# Mutating a minibinder against an ankyrin repeat-containing protein

The target is an ankyrin repeat-containing protein from Fagaceae.

Target sequence: MASMPESDDKLNGELYNALLKEEMENVIKLCERVPDRAMHVVTIHKDTVLHLATYSKQAELVLGLMQALPDPLTEKMTCKNDTGNTVLHEAATLDDDCSVQIAKKMLEKAPELLNICNELGESVLFQAARYGKTRIFDFLADKISEYDVAEQKQFSQRTDKTTMLHIAILARHFGKFPPAHTYNY

Starting binder sequence: VNANLTPGMTADEFERFIDNIVAFYVRYMGPEPDDYGDEEEDDLIPLLEFSPRNVHRKFKRDMREYKRQQ

Structure prediction before any mutation:
């Protein structure tokens, strides 16, 4: 008989605390105790261990978690959290010193990540534009340039037809266009 | 006064980033139409309603003016 609910809550607490403390070896060891490893859902917002490590900018941990991920679990790397973000959406917000290295590894494991949009219809390229992340934007744009022109349009707009050019200008990166207070930051 | 209104980027870095985004668009927008880029300062149309090329032209004008005032 499985003692599922109490075991999961306690283990999720340990995982979350180890992530907050940046205890890389402990996070990796705790992931060995769950079937989904780094793809284990930790939060009520459906963040996996890999989502949280990426969001918190723990680049060495992210690479270690992906290296330890068994091949059959790589198909789970396309899973979405509550906002529809994959781990590659989270990588698109990383700083220039680690973002491309992490994105390269993610795309090696799960090439289909390039084509997945979040709940707003935002591609990973759109995400990089929204957050002003130049190096990963250029890397993703180069990957996408291999597609037919008709396919490339999906990467430049979200569901409400806002283009990544408009969103990049509306962000707080240029003071001549004051950002709307209620817009997404 | 507050010359650093956009944390994380200089004006030159921001201009280059916007130019890079437009370069991506040029791959699928095709040849630029002649004289469709009106340089009038009519702001009756919100920024989101401009075509990408017109948005870029307005941005470049605004950036030149911003740099001039520095």
């Amino acid at each position: 008989m499985a003692s599922m609910p109490e075991s999961d809550d306690k283990l999720n607490g340990e995982l979350y605390n180890a992530l907050l403390k940046e205890e890389m070896e402990n996070v990796i060891k705790l992931c060995e105790r769950v079937p989904d490893r780094a793809m284990h859902v930790v939060t009520i917002h459906k963040d996996t261990v890999l989502h949280l490590a990426t969001y918190s900018k723990q680049a060495e941990l992210v690479l270690g978690l992906m290296q330890a991920l068994p091949d059959p679990l790589t198909e789970k790397m396309t899973c979405k959290n509550d906002t529809g973000n994959t781990v590659l959406h989270e990588a698109a917000t990383l700083d220039d010193d680690c973002s491309v290295q992490i994105a390269k590894k993610m795309l090696e494991k799960a090439p289909e990540l390039l084509n997945i949009c979040n709940e707003l219809g935002e591609s990973v390229l759109f995400q990089a534009a929204r957050y002003g992340k130049t190096r990963i934007f250029d890397f993703l744009a180069d990957k996408i340039s291999e597609y037919d022109v008709a396919e490339q349009k999906q990467f430049s707009q979200r569901t409400d037809k806002t283009t990544m050019l408009h969103i990049a200008i509306l962000a707080r990166h240029f003071g001549k266009f004051p950002p709307a207070h209620t817009y997404n930051y | 006064v507050n010359a650093n209104l956009t944390p994380g980027m200089t004006a030159d870095e921001f201009e280059r980033f916007i130019d890079n985004i437009v370069a991506f668009y040029v791959r699928y927008m095709g040849p630029e139409p002649d004289d469709y880029g009106d340089e009038e300062e009519d702001d009756l149309i919100p920024l989101l309603e401009f075509s990408p090329r017109n948005v870029h032209r307005k941005f470049k004008r605004d950036m030149r003016e911003y740099k001039r005032q520095q």

Every structure and binding outcome below comes from computation, and none is measured experimentally.

## Step 1: A3W and V55L

Together, A3W and V55L are predicted to boost binding greatly, and both enter the working design. In the binder's N-terminal loop, A3 has no stable partner, whereas the broad tryptophan ring lies against target R172 and H173. In helix 3, the longer L55 keeps valine's contacts with target L165 and H166 and also reaches I169.

The binder shifts, bringing its first residues against target H173 and F174, while its L47 loses a backbone hydrogen bond to target H166. More buried surface is a plausible explanation, but neither mutation can take sole credit.

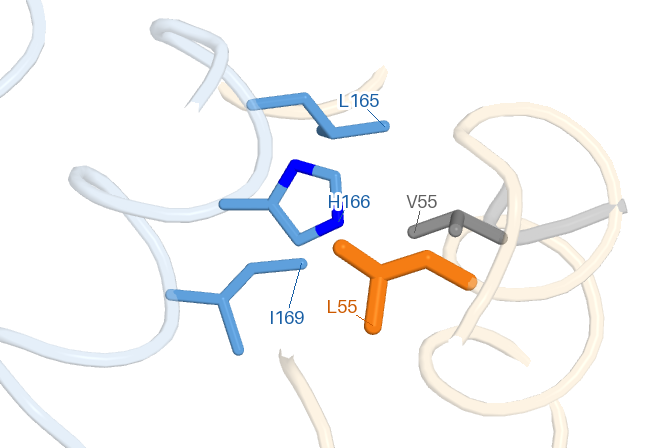
V55L is shown with the old side chain in gray, the new one in orange, and target L165, H166 and I169 in blue. Throughout, dashed lines are the polar contacts of just the one model drawn; the text follows the consensus of the predictions, so the two can differ.

## Step 2: I21F and R27Y

I21F with R27Y is expected to hurt badly, so neither is kept. In binder helix 1, I21 nestles among the nonpolar target residues A129, F137, M164 and L165, while R27 only grazes target S145. The variant cannot be placed reliably, leaving its contacts unknown. Phenylalanine may be too bulky for isoleucine's pocket, though R27Y could contribute.

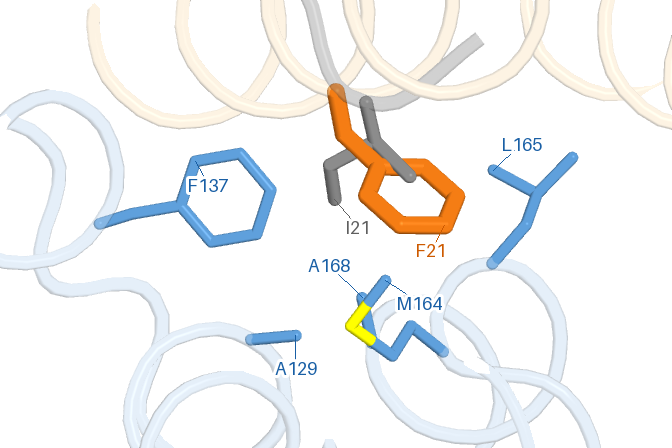
I21F appears with target A129, F137, M164, L165 and A168.

## Step 3: I21Y and Y28Q

The variant carrying I21Y and Y28Q is predicted to bind far more weakly and is dropped. Again no trustworthy complex emerges. Tyrosine would bring both a ring and a polar hydroxyl into I21's hydrophobic pocket, and glutamine removes the helix 1 ring that rests on target V149 and Q152. Crowding at binder position 21 would fit both this step and the previous one.

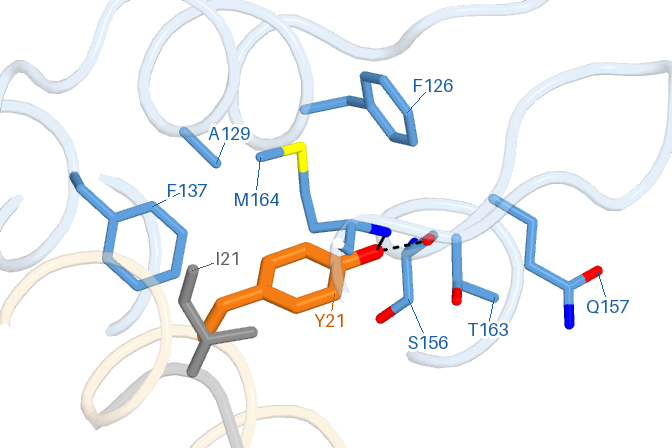
I21Y is drawn among target residues including F126, A129, F137 and M164.

## Step 4: F17L and D43R

Combining F17L and D43R is predicted to be harmless, with no gain, and the working design stands. F17 in binder helix 1 covers target A129, G132, T134 and F137. Leucine retains G132 and F137, perhaps enough hydrophobic contact to get by. In helix 2, D43 has a backbone hydrogen bond to target K176, while arginine finds no lasting partner. Contacts along the binder's N-terminus also rearrange.

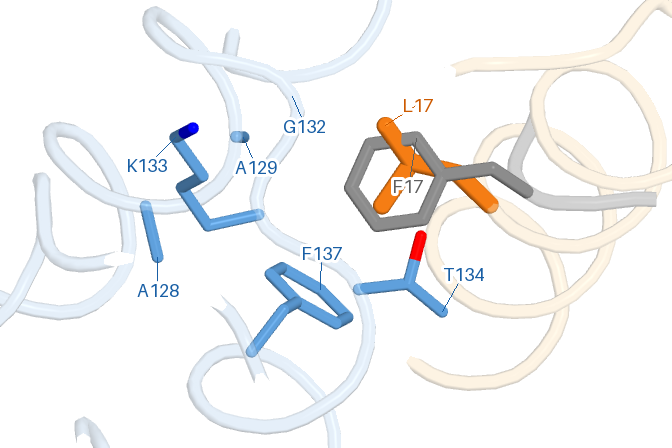
F17L is pictured near target A129, G132, T134 and F137.

## Step 5: Y28V

Y28V is expected to help, and it joins the working design. The helix 1 tyrosine touches target V149 and Q152, while valine keeps just Q152. Next door, binder R27 gains a hydrogen bond to Q152, although binder M9 and L48 lose contact with target G132 and P178, respectively. The benefit belongs to this single mutation, possibly because a compact side chain gives R27 room to reach its partner.

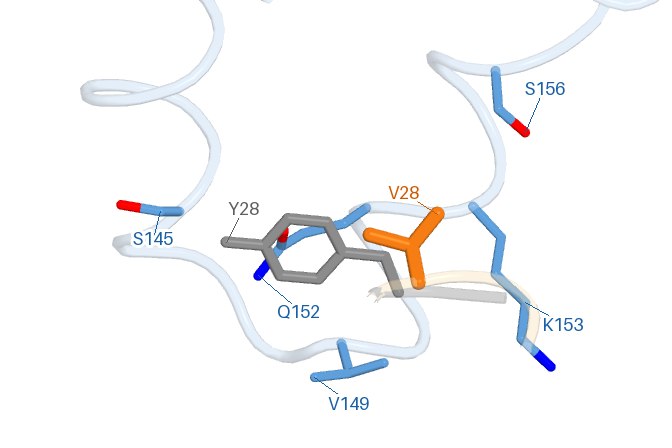
Y28V is shown beside target V149, Q152, K153 and S156.

## Step 6: F14I and L47Q

F14I plus L47Q is predicted to diminish binding and is set aside. In binder helix 1, isoleucine touches target R172 just as F14 does. Loop residue L47 leans on target L170 and H173, but glutamine instead hydrogen-bonds to target D160 and meets Y183. The binder moves, separating its I18 from target L165 and its L48 from target L170 and Y183. The new polar contact may not repay the lost hydrophobic ones.

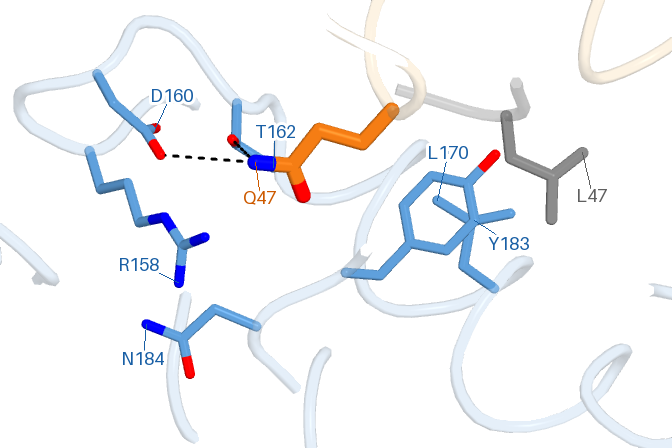
L47Q appears with target D160, L170 and Y183, with the old binder superimposed on the new pose.

## Step 7: M9N and V28K

M9N and V28K are predicted to be very harmful together, and neither carries forward. Binder loop position 9 trades a faint contact with target G132 and T134 for a faint one with R172. Lysine at binder position 28 gives up valine's contact with target Q152, and the neighboring R27 hydrogen bond disappears.

Binder I21 and F24 also lose target A129 and I144, respectively. Helix 1 may be less well seated, despite a new hydrogen bond from its N20 to target D138.

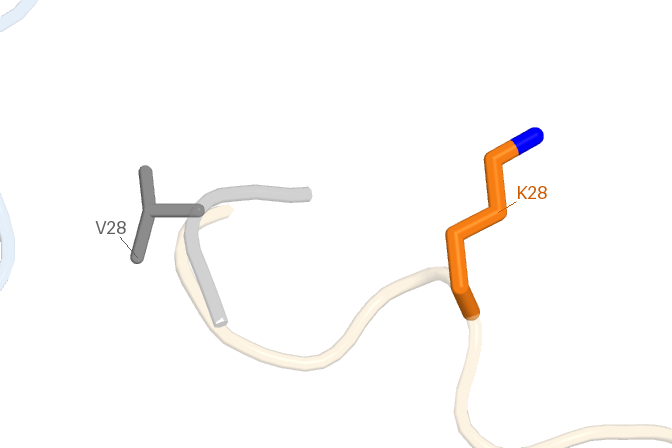
V28K is shown with the old binder overlaid on the new pose and no target residue near enough to draw.

## Step 8: E41D

E41D is predicted to be harmless but no improvement, so E41 stays. Neither acid makes lasting contact with the target from binder helix 2, which probably explains why shortening the side chain matters so little.

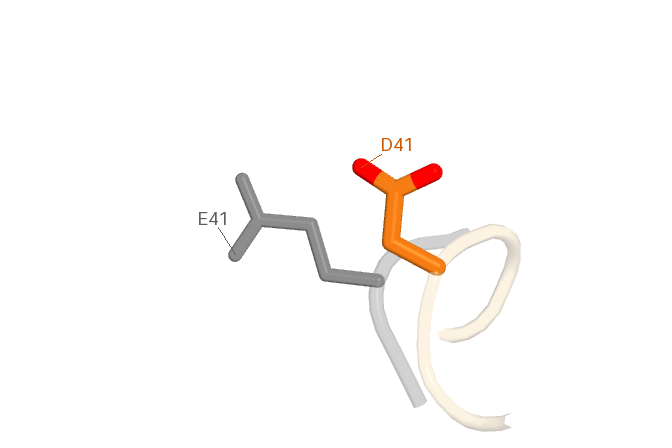
E41D is pictured with no target residue within drawing range.

## Step 9: N20R

On its own, N20R is expected neither to help nor to hurt, and the working design is unchanged. N20 in binder helix 1 just brushes target F137 and D138. The longer, positive arginine forms a salt bridge with D138. Such pairs often gain little overall, since both charges must shed some water, and that may apply here.

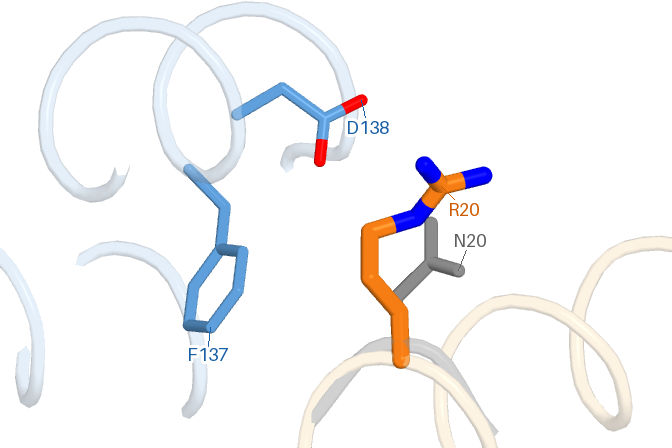
N20R is drawn beside target F137 and D138.

## Step 10: F14L and F17R

With F14L and F17R, the binder is predicted to bind more weakly, so both phenylalanines stay. Leucine preserves position 14's contact with target R172. Arginine at binder position 17 hydrogen-bonds to the backbone of target G132 but abandons A129, T134 and F137, and it sits near the likewise positive target R172. Binder I18 and I21 also lose target L165. Poorer hydrophobic contact and charge repulsion are likely causes, though F17R is not tested alone.

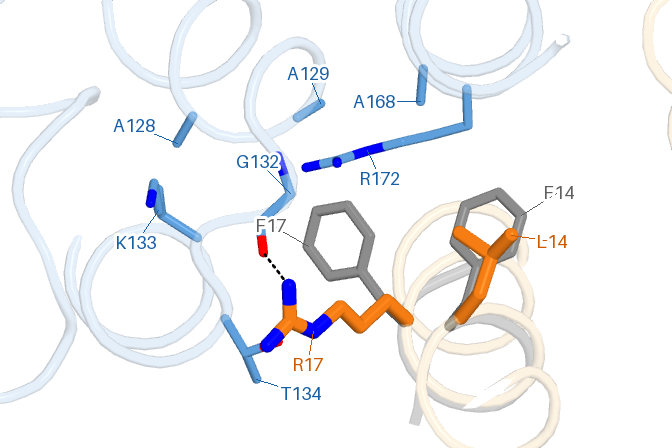
F17R and F14L appear with target A129, G132, T134 and R172.

## Step 11: F17Y and I18E

Pairing F17Y with I18E is predicted to diminish binding sharply, and the pair is discarded. There is no dependable model of the new contacts. I18 in binder helix 1 normally lies against target L165, A168 and I169, where burying a glutamate's charge should be costly. Tyrosine's hydroxyl might also fit poorly where binder F17 meets target A129 and F137.

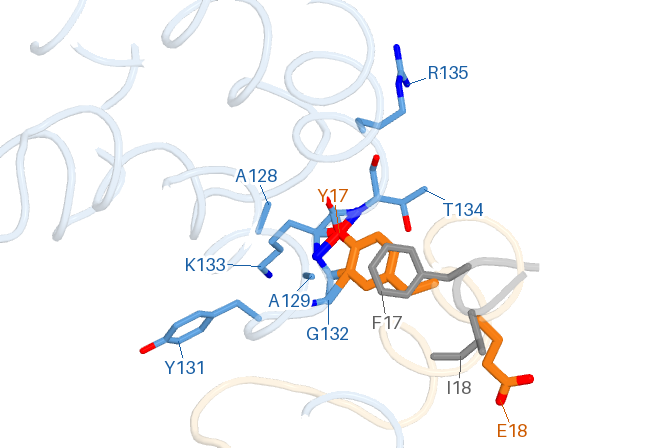
F17Y and I18E are shown with target residues including A129, Y131, G132 and T134.

## Step 12: N20R and F50L

N20R together with F50L is predicted to be helpful, and the working design takes both. Arginine again replaces a glancing contact with a salt bridge to target D138. Binder loop position 50 keeps its backbone hydrogen bond to target H166, while binder L48 loses target Y183. Since N20R alone is neutral on the same background, F50L appears to matter, by itself or in combination. The contacts do not show why.

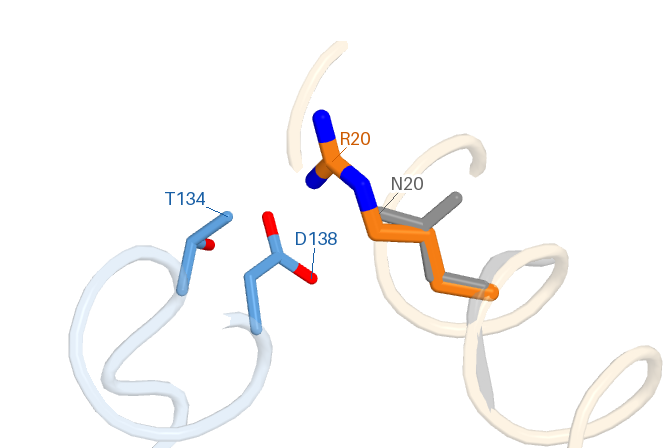
N20R is pictured with target T134 and D138.

## Step 13: N2D

N2D is predicted to leave binding about the same and is not adopted. In the binder's N-terminal loop, N2 rests against target F174, and their backbones share a hydrogen bond. Aspartate only skims target R172, H173 and F174, suggesting that the closer contact is dispensable.

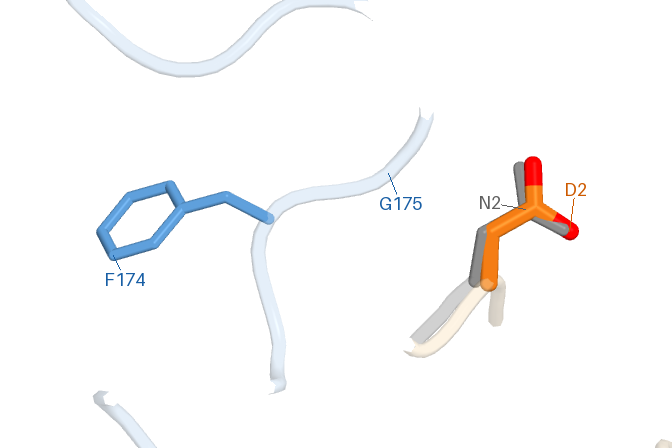
N2D is drawn next to target F174 and G175.

## Step 14: I21R and L48F

I21R and L48F are expected to hurt severely, leaving the working design as it is. The variant has no credible placement on the target. Arginine would push a long, charged side chain into the nonpolar pocket that binder I21 fills, making it the likelier cause. Still, enlarging binder loop residue L48, which sits against target H166 and L170, could add to the damage.

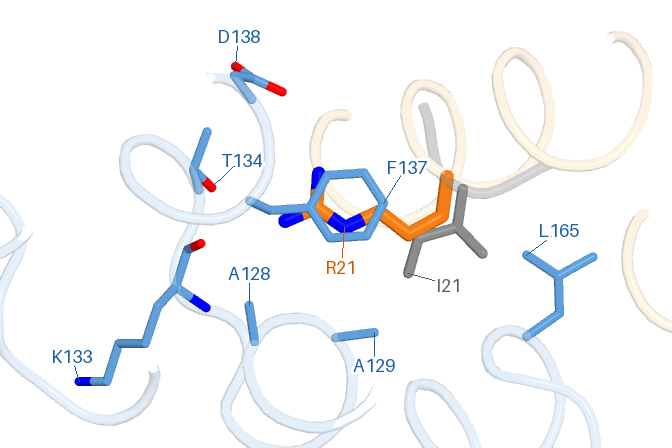
I21R appears among target A129, T134, F137, D138 and L165.

## Step 15: V22Y and Y25L

The V22Y and Y25L variant is predicted to bind more tightly and becomes the working design. In binder helix 1, tyrosine at 22 keeps valine's contact with target L165. Leucine at 25 retains target S156 and T163 and adds L165, while binder F24 loses target I144. Better hydrophobic coverage of L165 may explain the gain, but the two contributions cannot be separated.

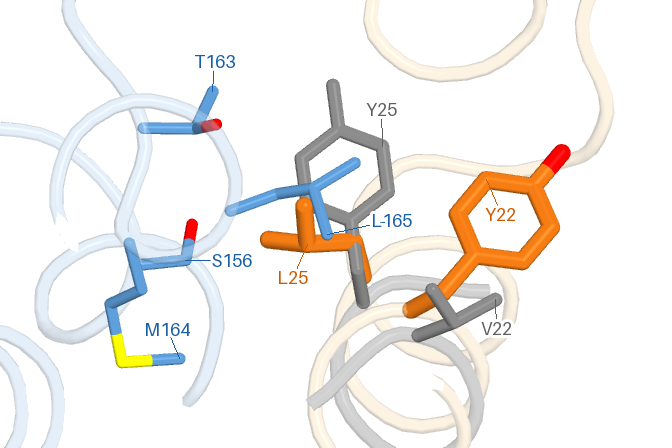
Y25L and V22Y are shown with target S156, T163, M164 and L165.

## Step 16: N54R

N54R is expected to make no real difference, so N54 remains. Neither side chain engages the target steadily from binder helix 3. Binder L48 regains target Y183, without evident benefit.

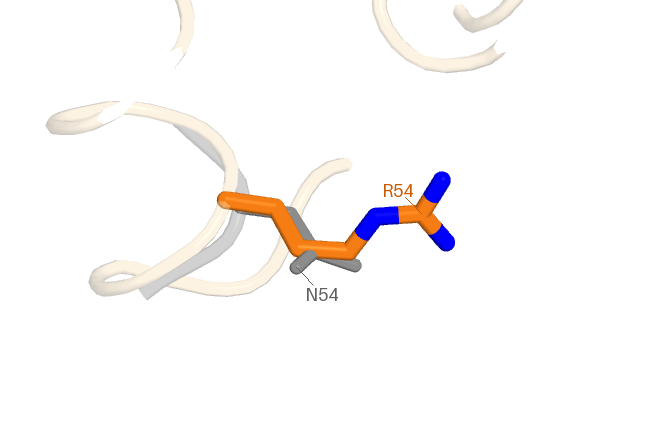
N54R is shown with no target residue close enough to include.

## The best design and what the target wants

The best design carries A3W, N20R, V22Y, Y25L, Y28V, F50L and V55L. Its interface is modelled with confidence, and it is predicted to bind far more tightly than the start.

Final binder sequence: VNWNLTPGMTADEFERFIDRIYAFLVRVMGPEPDDYGDEEEDDLIPLLELSPRNLHRKFKRDMREYKRQQ

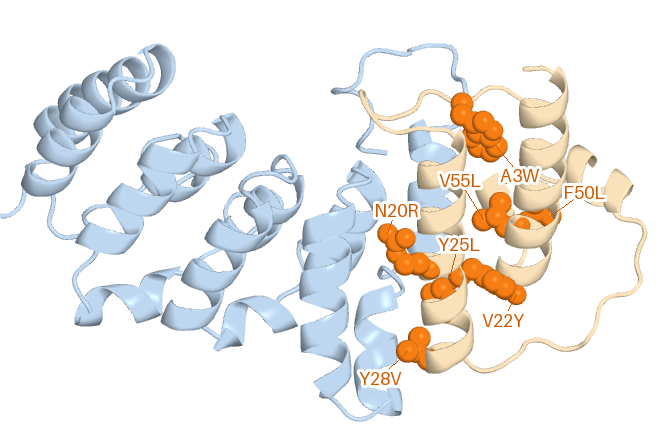
The whole final complex shows the target in pale blue, the binder in pale orange, and side chains that differ from the start as orange spheres.

The predictions favor a hydrophobic face on binder helix 1. F17 and I21 cover target A129 and F137, I18 meets target A168 and I169, and I21, Y22, F24 and L25 surround target M164 and L165. Isoleucine is the safest choice at binder positions 18 and 21, while 17 appears to accept phenylalanine or leucine. Compact valine is preferred to tyrosine at 28. Binder R20 and R27 supply polar links to target D138 and Q152, though the salt bridge alone brings no predicted gain.

Around this helix, the favored designs put binder W3 against target R172 and H173, L47 and L48 against target L170, and L55 and F59 against target I169.

The predictions argue against aromatic or charged residues at binder position 21, charges at 17, 18 or 28, and glutamine at 47, although each was tested alongside a second mutation. Changes away from the interface, as at 41 and 54, are expected to offer little.